Side-chain substitutions in a minibinder against GrpE

The target was protein GrpE from Lachnospiraceae.

Target sequence: MKKKKTTMFDMGARSMAEKLLPVVDNFERAMLAAPADGEGKAFAEGITMIYNQMTKTLEDLGVKAIDCVGKEFDPNFHNAVMHIEDENLGENVVAEELLKGYMYKDTVLRHSMVKVAN

Starting binder sequence: MEELKRDVDDELSDLKDVIEELREEIEEMDDEDDEDDIAALEAIVKKLDKLVAKDERIVAKAEAARRRS

Backbone model:
């Protein structure tokens, strides 16, 4: 059986993604903080377009966000940094995403940082 | 509003810095056996350069629209 060989492209793509993610995180934060109505609406729409373009570029590279909120906690994909008690949520459920995690193709590039309900 | 614009301007500046860092990293990949992979990585950096230019136009357009309101 042949082992899968990591290419120069894969190593470079992972390095690129790792350096880009902090910038992507900052644009996401700006998008969520932008006013939905009023004087800043045009600016908020612009930030959303920038964020979407960055995530599309990441997808073309093979980098996709991990969808974690409401799912069962899985240490293969998530890091639990906080635990809370919530009678309305199931046990061992991701209650909140604190930092978005990402996959590079079929491997984890960055784990989601989450609050877990118990 | 000016805080949000400053934040976005800073983030675009950070993106430009990251792109230059990536370009420098690829230039240091001097391996004849991986020329095709290096070229593919360079193409991605060029796409990021175009993205920054497009993003700067988006911000400028949004700024102009805001001043009209």
């Amino acid at each position: 059986m042949k082992k899968k060989k990591t290419t120069m492209f894969d190593m470079g793509a992972r390095s690129m993604a790792e350096k880009l993610l902090p910038v992507v995180d900052n644009f996401e934060r700006a998008m969520l903080a932008a006013p939905a109505d009023g004087e800043g609406k045009a600016f908020a729409e612009g930030i959303t377009m920038i964020y979407n373009q960055m995530t599309k570029t990441l997808e073309d590279l093979g980098v996709k966000a991990i969808d974690c909120v409401g799912k069962e906690f899985d240490p293969n994909f998530h890091n639990a940094v906080m635990h809370i008690e919530d009678e309305n949520l199931g046990e061992n459920v991701v209650a909140e995403e604190l930092l978005k995690g990402y996959m590079y193709k079929d491997t984890v590039l960055r784990h989601s940082m989450v609050k877990v309900a118990n | 509003m000016e805080e949000l614009k400053r934040d976005v301007d800073d983030e675009l500046s950070d993106l430009k810095d990251v792109i230059e860092e990536l370009r420098e990293e690829i230039e240091e990949m001097d391996d004849e056996d991986d020329e095709d992979d290096i070229a593919a990585l360079e193409a991605i950096v060029k796409k990021l350069d175009k993205l920054v230019a497009k993003d700067e136009r988006i911000v400028a357009k949004a700024e102009a629209a805001r001043r009209r309101s």

All structures and outcomes described here were predicted by computation, and none was measured in an experiment.

The first trial made E25H/V59I in the starting binder. In helix 1, E25 had formed a hydrogen bond with target S15 and a salt bridge with target K19, while V59 in helix 2 had rested on target F43. The variant performed about as well as the start in silico, so the start remained the current lead. H25 lay against target M8, M11 and G12, hydrogen bonding to the backbone of M8 and G12, and I59 had no lasting contact. Binder E21 took over the salt bridge, which may have helped offset the losses.

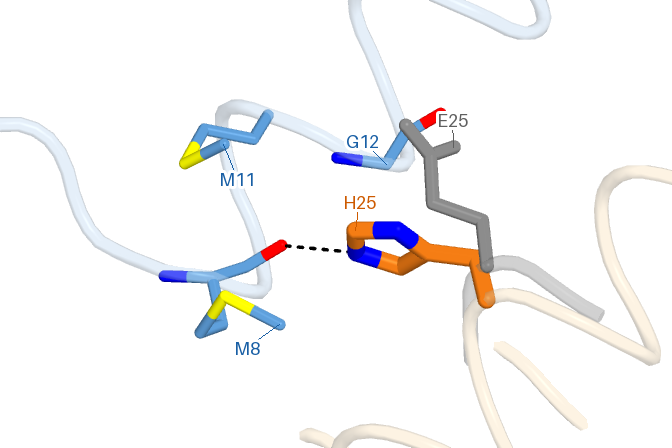
E25H near target M8, M11 and G12, with the old binder laid onto the new pose, the old side chain gray, the new one orange and target residues blue. In every panel, a dashed line is a polar contact in that particular model; the text goes by what most predictions agree on, which may be fewer bonds.

Trial 2 tested K54R in helix 2, where the lysine had leaned on target Q53. In silico, the variant was level with the current lead and was not kept. R54 only grazed Q53, suggesting that this contact mattered little.

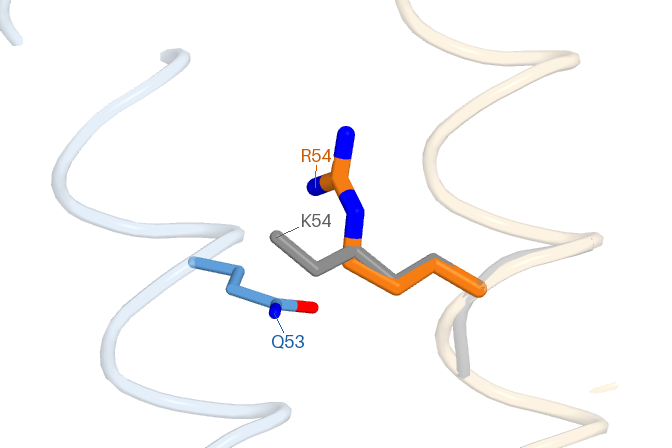
K54R beside target Q53.

Trial 3 introduced D37N at the start of helix 2. The aspartate had touched target M8 and F9 and hydrogen bonded to the F9 backbone. The variant underperformed the current lead by a wide margin in silico. N37 still touched F9 but left M8, turning to target K5 and bonding to that backbone instead. A charged carboxylate is a stronger hydrogen bond acceptor than a neutral amide, so aspartate probably anchored this part of the target better.

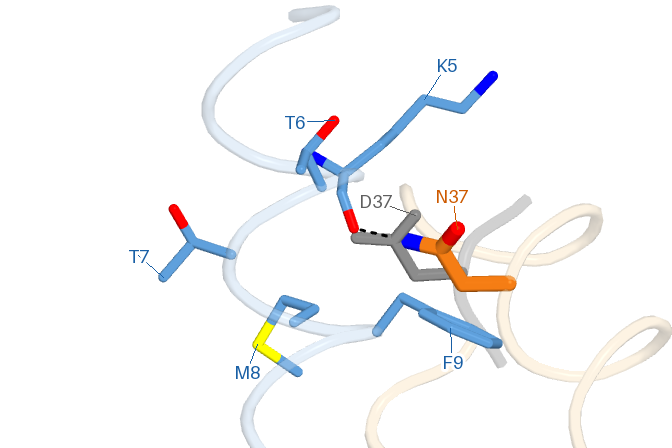
D37N with target residues K5 through F9.

Trial 4 combined D37Q/R66H, replacing the same aspartate and a helix 2 arginine that had brushed target E39. This pair greatly underperformed in silico. No reliable binding pose emerged, so new contacts could not be assigned. Loss of the aspartate was the likelier cause, given trial 3, although R66H was not tested alone.

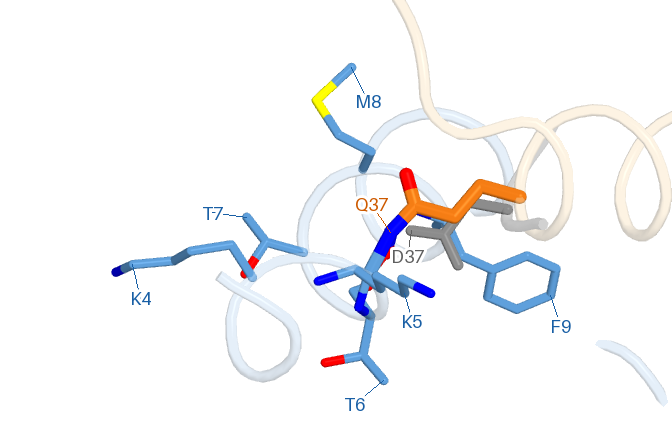
D37Q with target residues K4 through F9.

In trial 5, E11I/L15F altered helix 1, where E11 had lain against target N26 and F27, and L15 against target V23 and M54. The variant outperformed the starting design in silico and became the current lead. I11 kept the same partners, while F15 added target L20 to those of the leucine. Removing a charge beside an aromatic ring and filling more of a hydrophobic surface could both have helped, and the trial did not separate them.

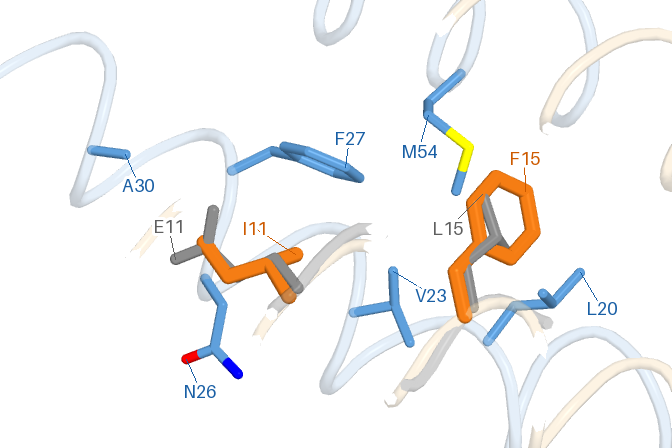
E11I/L15F among target L20, V23, N26, F27, A30 and M54.

Trial 6 made L4F/D55T/I58L. L4 in helix 1 had contacted target A30, A34, F43 and I47; in helix 2, D55 had met target I50, and I58 had met target G46, M49 and I50. In silico, the combination outperformed the current lead, and all three substitutions were carried forward. F4 extended the leucine's reach to target P35 and A44, T55 skimmed I47 and I50, and L58 exchanged M49 for F43 and I47. Elsewhere, binder F15 gained target F27, and binder K54 settled on I50 with a hydrogen bond to target Q53. Fuller nonpolar packing around F43 and I47 was a plausible reason, though no single substitution could be credited.

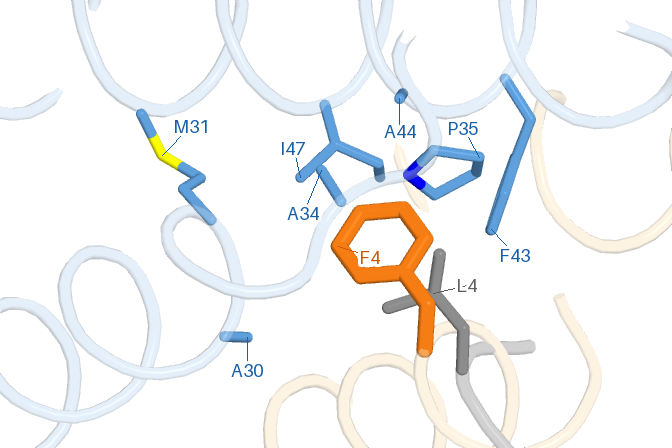
L4F among target A30, M31, A34, P35, F43, A44 and I47.

Trial 7 paired A40E/I44V in helix 2. Both original residues had touched target F9, and I44 had also reached target M16 and L61. The pair roughly matched the current lead in silico and was set aside. E40 stayed on F9, whereas the shorter V44 retained only M16 and L61. Other binder residues still covered F9, which may explain the tolerance.

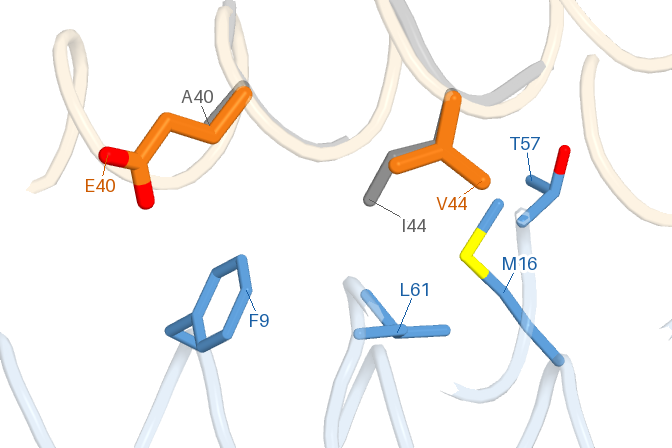
I44V and A40E near target F9, M16, T57 and L61.

Trial 8 tested A40E alone, again replacing the alanine beside target F9. The result in silico was essentially unchanged, and the current lead stood. E40 maintained the contact, presumably through its methylene groups, with its charge free to face solvent.

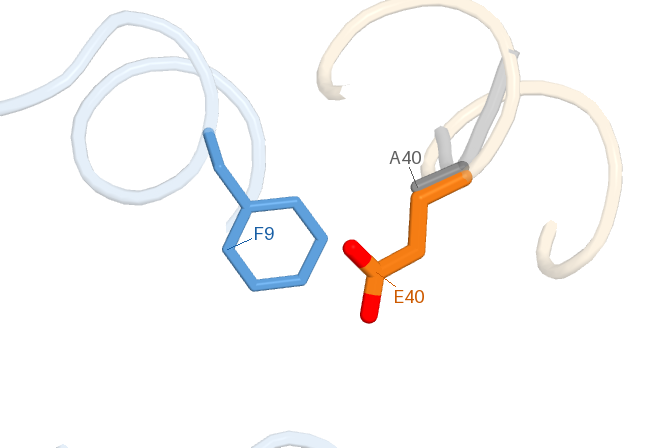
A40E beside target F9.

Trial 9 introduced K5F/L58I. Binder K5 in helix 1 had touched target F43, and L58 had covered target F43, G46, I47 and I50. The variant neither outperformed nor underperformed the current lead in silico and was not adopted. Both new residues kept their predecessors' partners, although binder F15 lost target F27. The added ring apparently found no further surface, and either leucine isomer seemed to suit position 58.

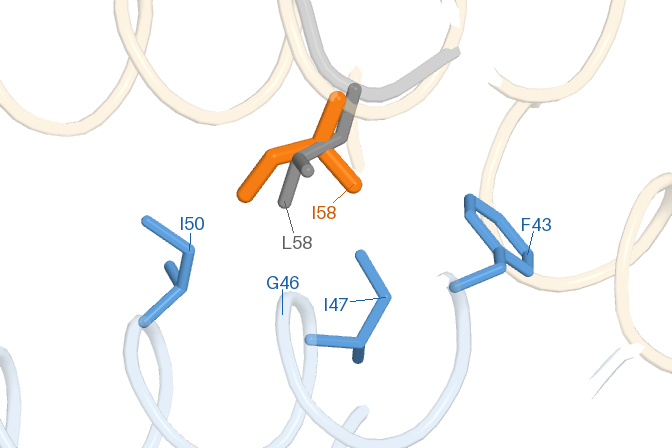
L58I against target F43, G46, I47 and I50.

Trial 10 made V8I/L41I/K54R. V8 in helix 1 had contacted target F43 and I47, L41 in helix 2 had contacted target F9, G12 and M16, and K54 had engaged target I50 and Q53. In silico performance was comparable to that of the current lead, which was retained. I8 gained target F27 as binder F15 lost it, I41 held F9 and G12 but released M16, and R54 reproduced the lysine's interactions. These conservative changes seemed to redistribute the packing without improving it.

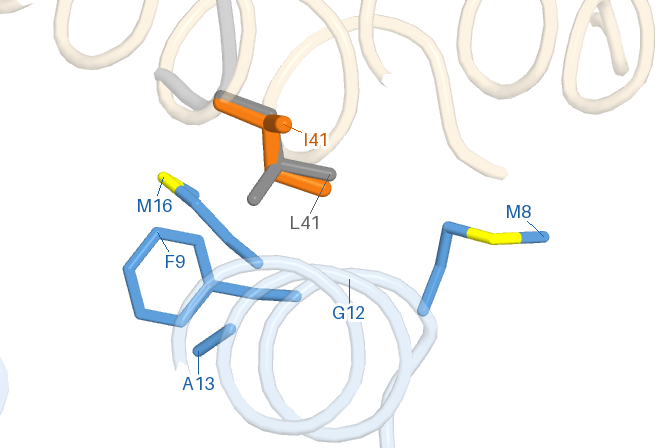
L41I near target M8, F9, G12, A13 and M16.

In trial 11, I26V/K61R changed a residue in each helix, neither of which had a persistent target contact in the current lead. The substitutions made no appreciable difference in silico and were dropped. V26 just brushed target M16 and R61 stayed clear, as might be expected of peripheral positions.

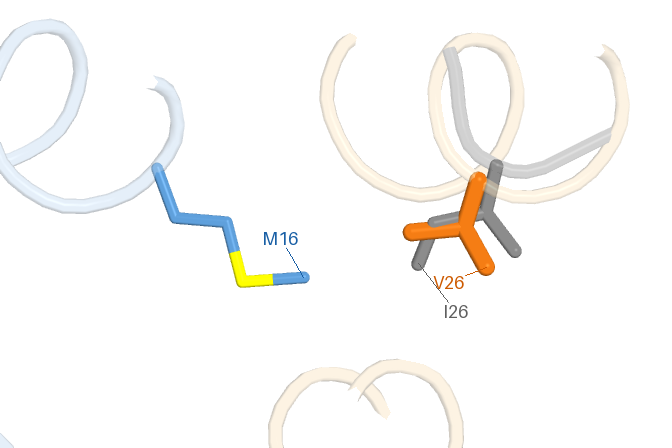
I26V near target M16.

Trial 12 tested M1S at the binder's flexible N terminus, where methionine had rested on target G40 and F43. The variant outperformed the current lead in silico and took its place. S1 made only glancing contact with target A33 and P35. The contacts did not explain the gain, although a small polar residue may be easier to accommodate at an exposed chain end.

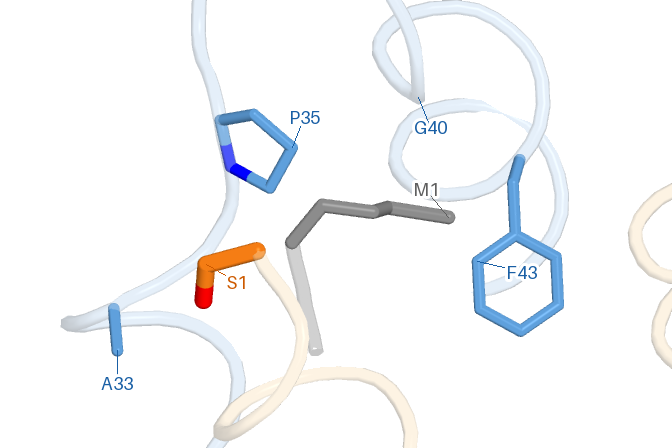
M1S with target A33, P35, G40 and F43.

Trial 13 made L41T, replacing the leucine that spanned target F9, G12 and M16. In silico, it severely underperformed the current lead. T41 touched only M16, the binder's loop residues M29 and D34 lost target M8, and binder F15 lost target L20. Since isoleucine had been tolerated while keeping F9 and G12, the site probably needed a sizable nonpolar side chain over those residues. Glycine, having no side chain, leaves a hollow that a short, polar threonine would fill poorly.

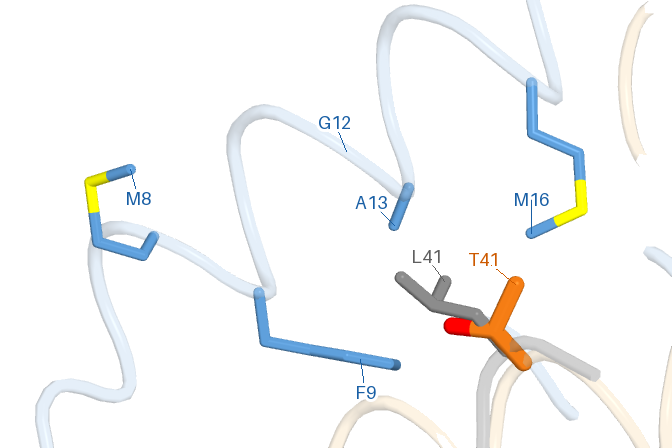
L41T near target M8, F9, G12, A13 and M16.

Trial 14 combined F4W/I26L/A62R. F4 had nestled among target A30, A34, P35, F43, A44 and I47, I26 had lacked a stable partner, and A62 in helix 2 had touched target F43. The variant underperformed in silico and was discarded. W4 retained only A34, P35 and F43, L26 remained unengaged, and R62 stayed on F43, which binder V59 no longer reached. The indole may have been too large to seat as phenylalanine had, though the other substitutions could have contributed.

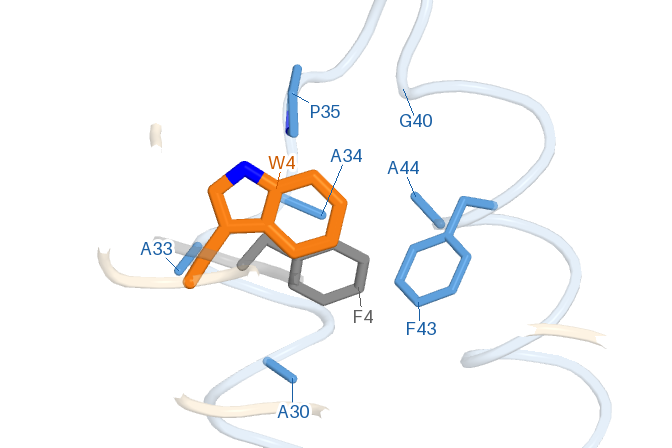
F4W among target A30, A33, A34, P35, G40, F43 and A44.

Trial 15 introduced D37P/L41A, replacing the aspartate bonded to the backbone of target F9 and the leucine lying over target F9, G12 and M16. The pair underperformed the current lead heavily in silico. The model found no dependable pose. Proline has no side-chain hydrogen bond acceptor and alanine offers little bulk, so both interactions were probably compromised.

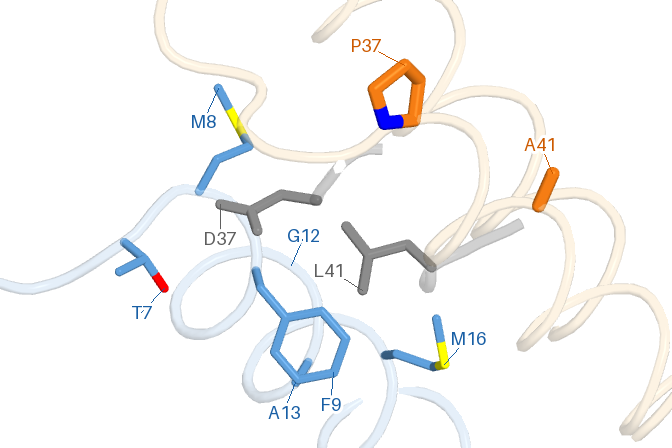
L41A and D37P near target T7, M8, F9, G12, A13 and M16, with the variant laid onto the earlier design's pose.

Trial 16 made S1R/E25H/D37L. S1 had skimmed target A33 and P35, E25 had bonded to target S15 and K19, and D37 had held target M8 and F9. The variant underperformed by a large margin in silico. R1 had no regular partner, H25 scarcely reached K19, and L37 preserved the packing on M8 and F9 without the backbone hydrogen bond. Because E25H had been tolerated in trial 1, suspicion fell mainly on D37L, suggesting that packing could not replace the carboxylate.

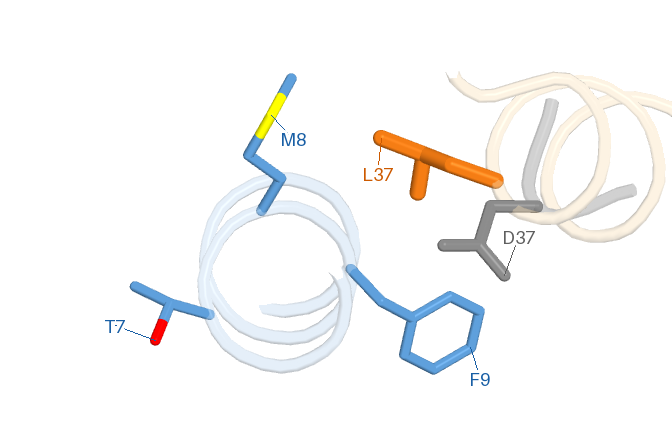
D37L beside target T7, M8 and F9.

Trial 17 tested M29L/I44V/K54D. M29 in the connecting loop had touched target M8, I44 had touched target F9, M16 and L61, and K54 by then contacted only target I50. The variant was on a par with the current lead in silico and did not replace it. L29 and D54 kept those partners, and V44 again gave up F9. Tolerance of a charge reversal implied that position 54 supplied no essential electrostatic interaction.

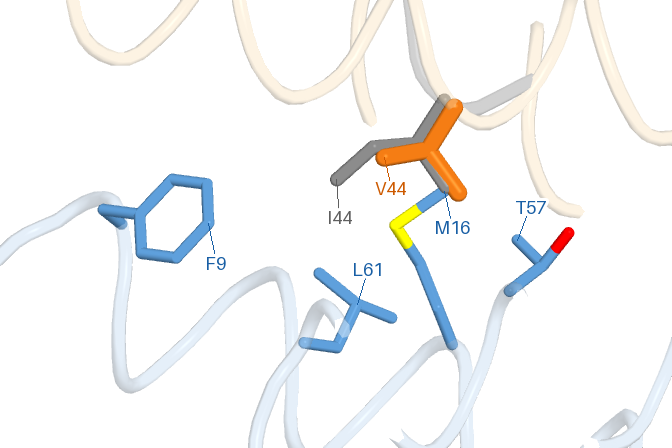
I44V near target F9, M16, T57 and L61.

Trial 18 paired F15K/D31W. F15 had covered target L20, V23, F27 and M54, whereas D31 in the loop had made no sustained contact. In silico, the variant drastically underperformed the current lead. K15 reached only V23, and W31 found no partner. Binder F4 and V8 also lost target I47, and binder L58 lost target I50. Placing a charge on this hydrophobic patch most likely loosened the surrounding interface, although F15K was not tested alone.

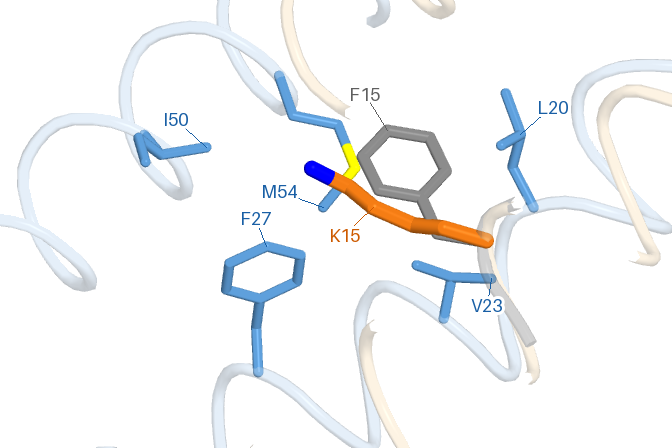
F15K among target L20, V23, F27, I50 and M54.

Trial 19 made M29F/L58F, replacing the methionine on target M8 and the leucine on target F43, G46, I47 and I50. The pair underperformed in silico and was not kept. F29 still touched M8, while F58 traded I47 for target M49. A rigid ring may have fitted one or both sites less well than an aliphatic chain, but the contacts did not settle which.

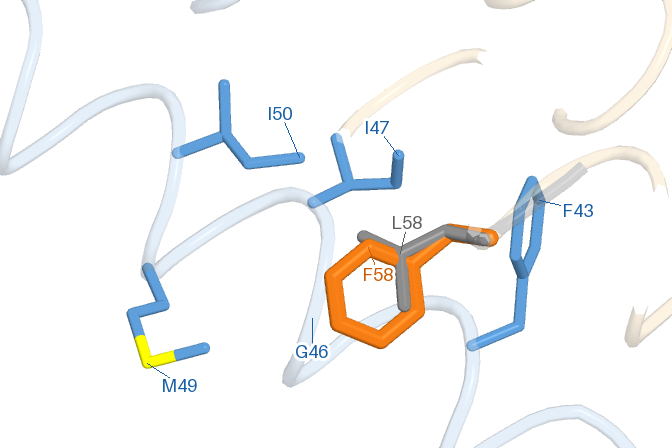
L58F against target F43, G46, I47, M49 and I50.

The best design overall came from trial 12 and carried M1S/L4F/E11I/L15F/D55T/I58L. It far outperformed the starting binder in silico, and its interface was predicted with confidence.

Final binder sequence: SEEFKRDVDDILSDFKDVIEELREEIEEMDDEDDEDDIAALEAIVKKLDKLVAKTERLVAKAEAARRRS

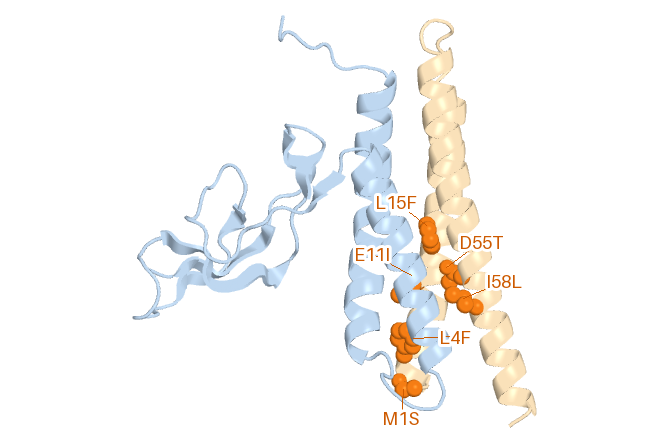
The whole final complex, with the target pale blue, the binder pale orange and side chains that differ from the start shown as orange spheres.

For this target, the predictions favored an extended hydrophobic face with a precisely placed polar anchor. The anchor was binder D37, bonded to the backbone of target F9, and every variant that replaced it greatly underperformed. Beside it, binder position 41 needed a bulky aliphatic residue, leucine or isoleucine, over target F9 and G12. Farther along, the favored binder had phenylalanine at 15 on target L20, V23, F27 and M54, and isoleucine at 11 on target N26 and F27. The patch around target F43 and I47 was best served by phenylalanine at binder position 4, with valine or isoleucine at 8 and leucine or isoleucine at 58. Several of these preferences rested on substitutions made together.

Serine was preferred to methionine at the binder's N terminus, while binder positions 40, 44 and 54 accepted the alternatives tried without benefit. The predictions argued most strongly against removing the aspartate at 37, placing a small or polar residue at 41, or putting a charge at 15. More tentatively, they disfavored tryptophan at 4 and the pairing of phenylalanines at 29 and 58.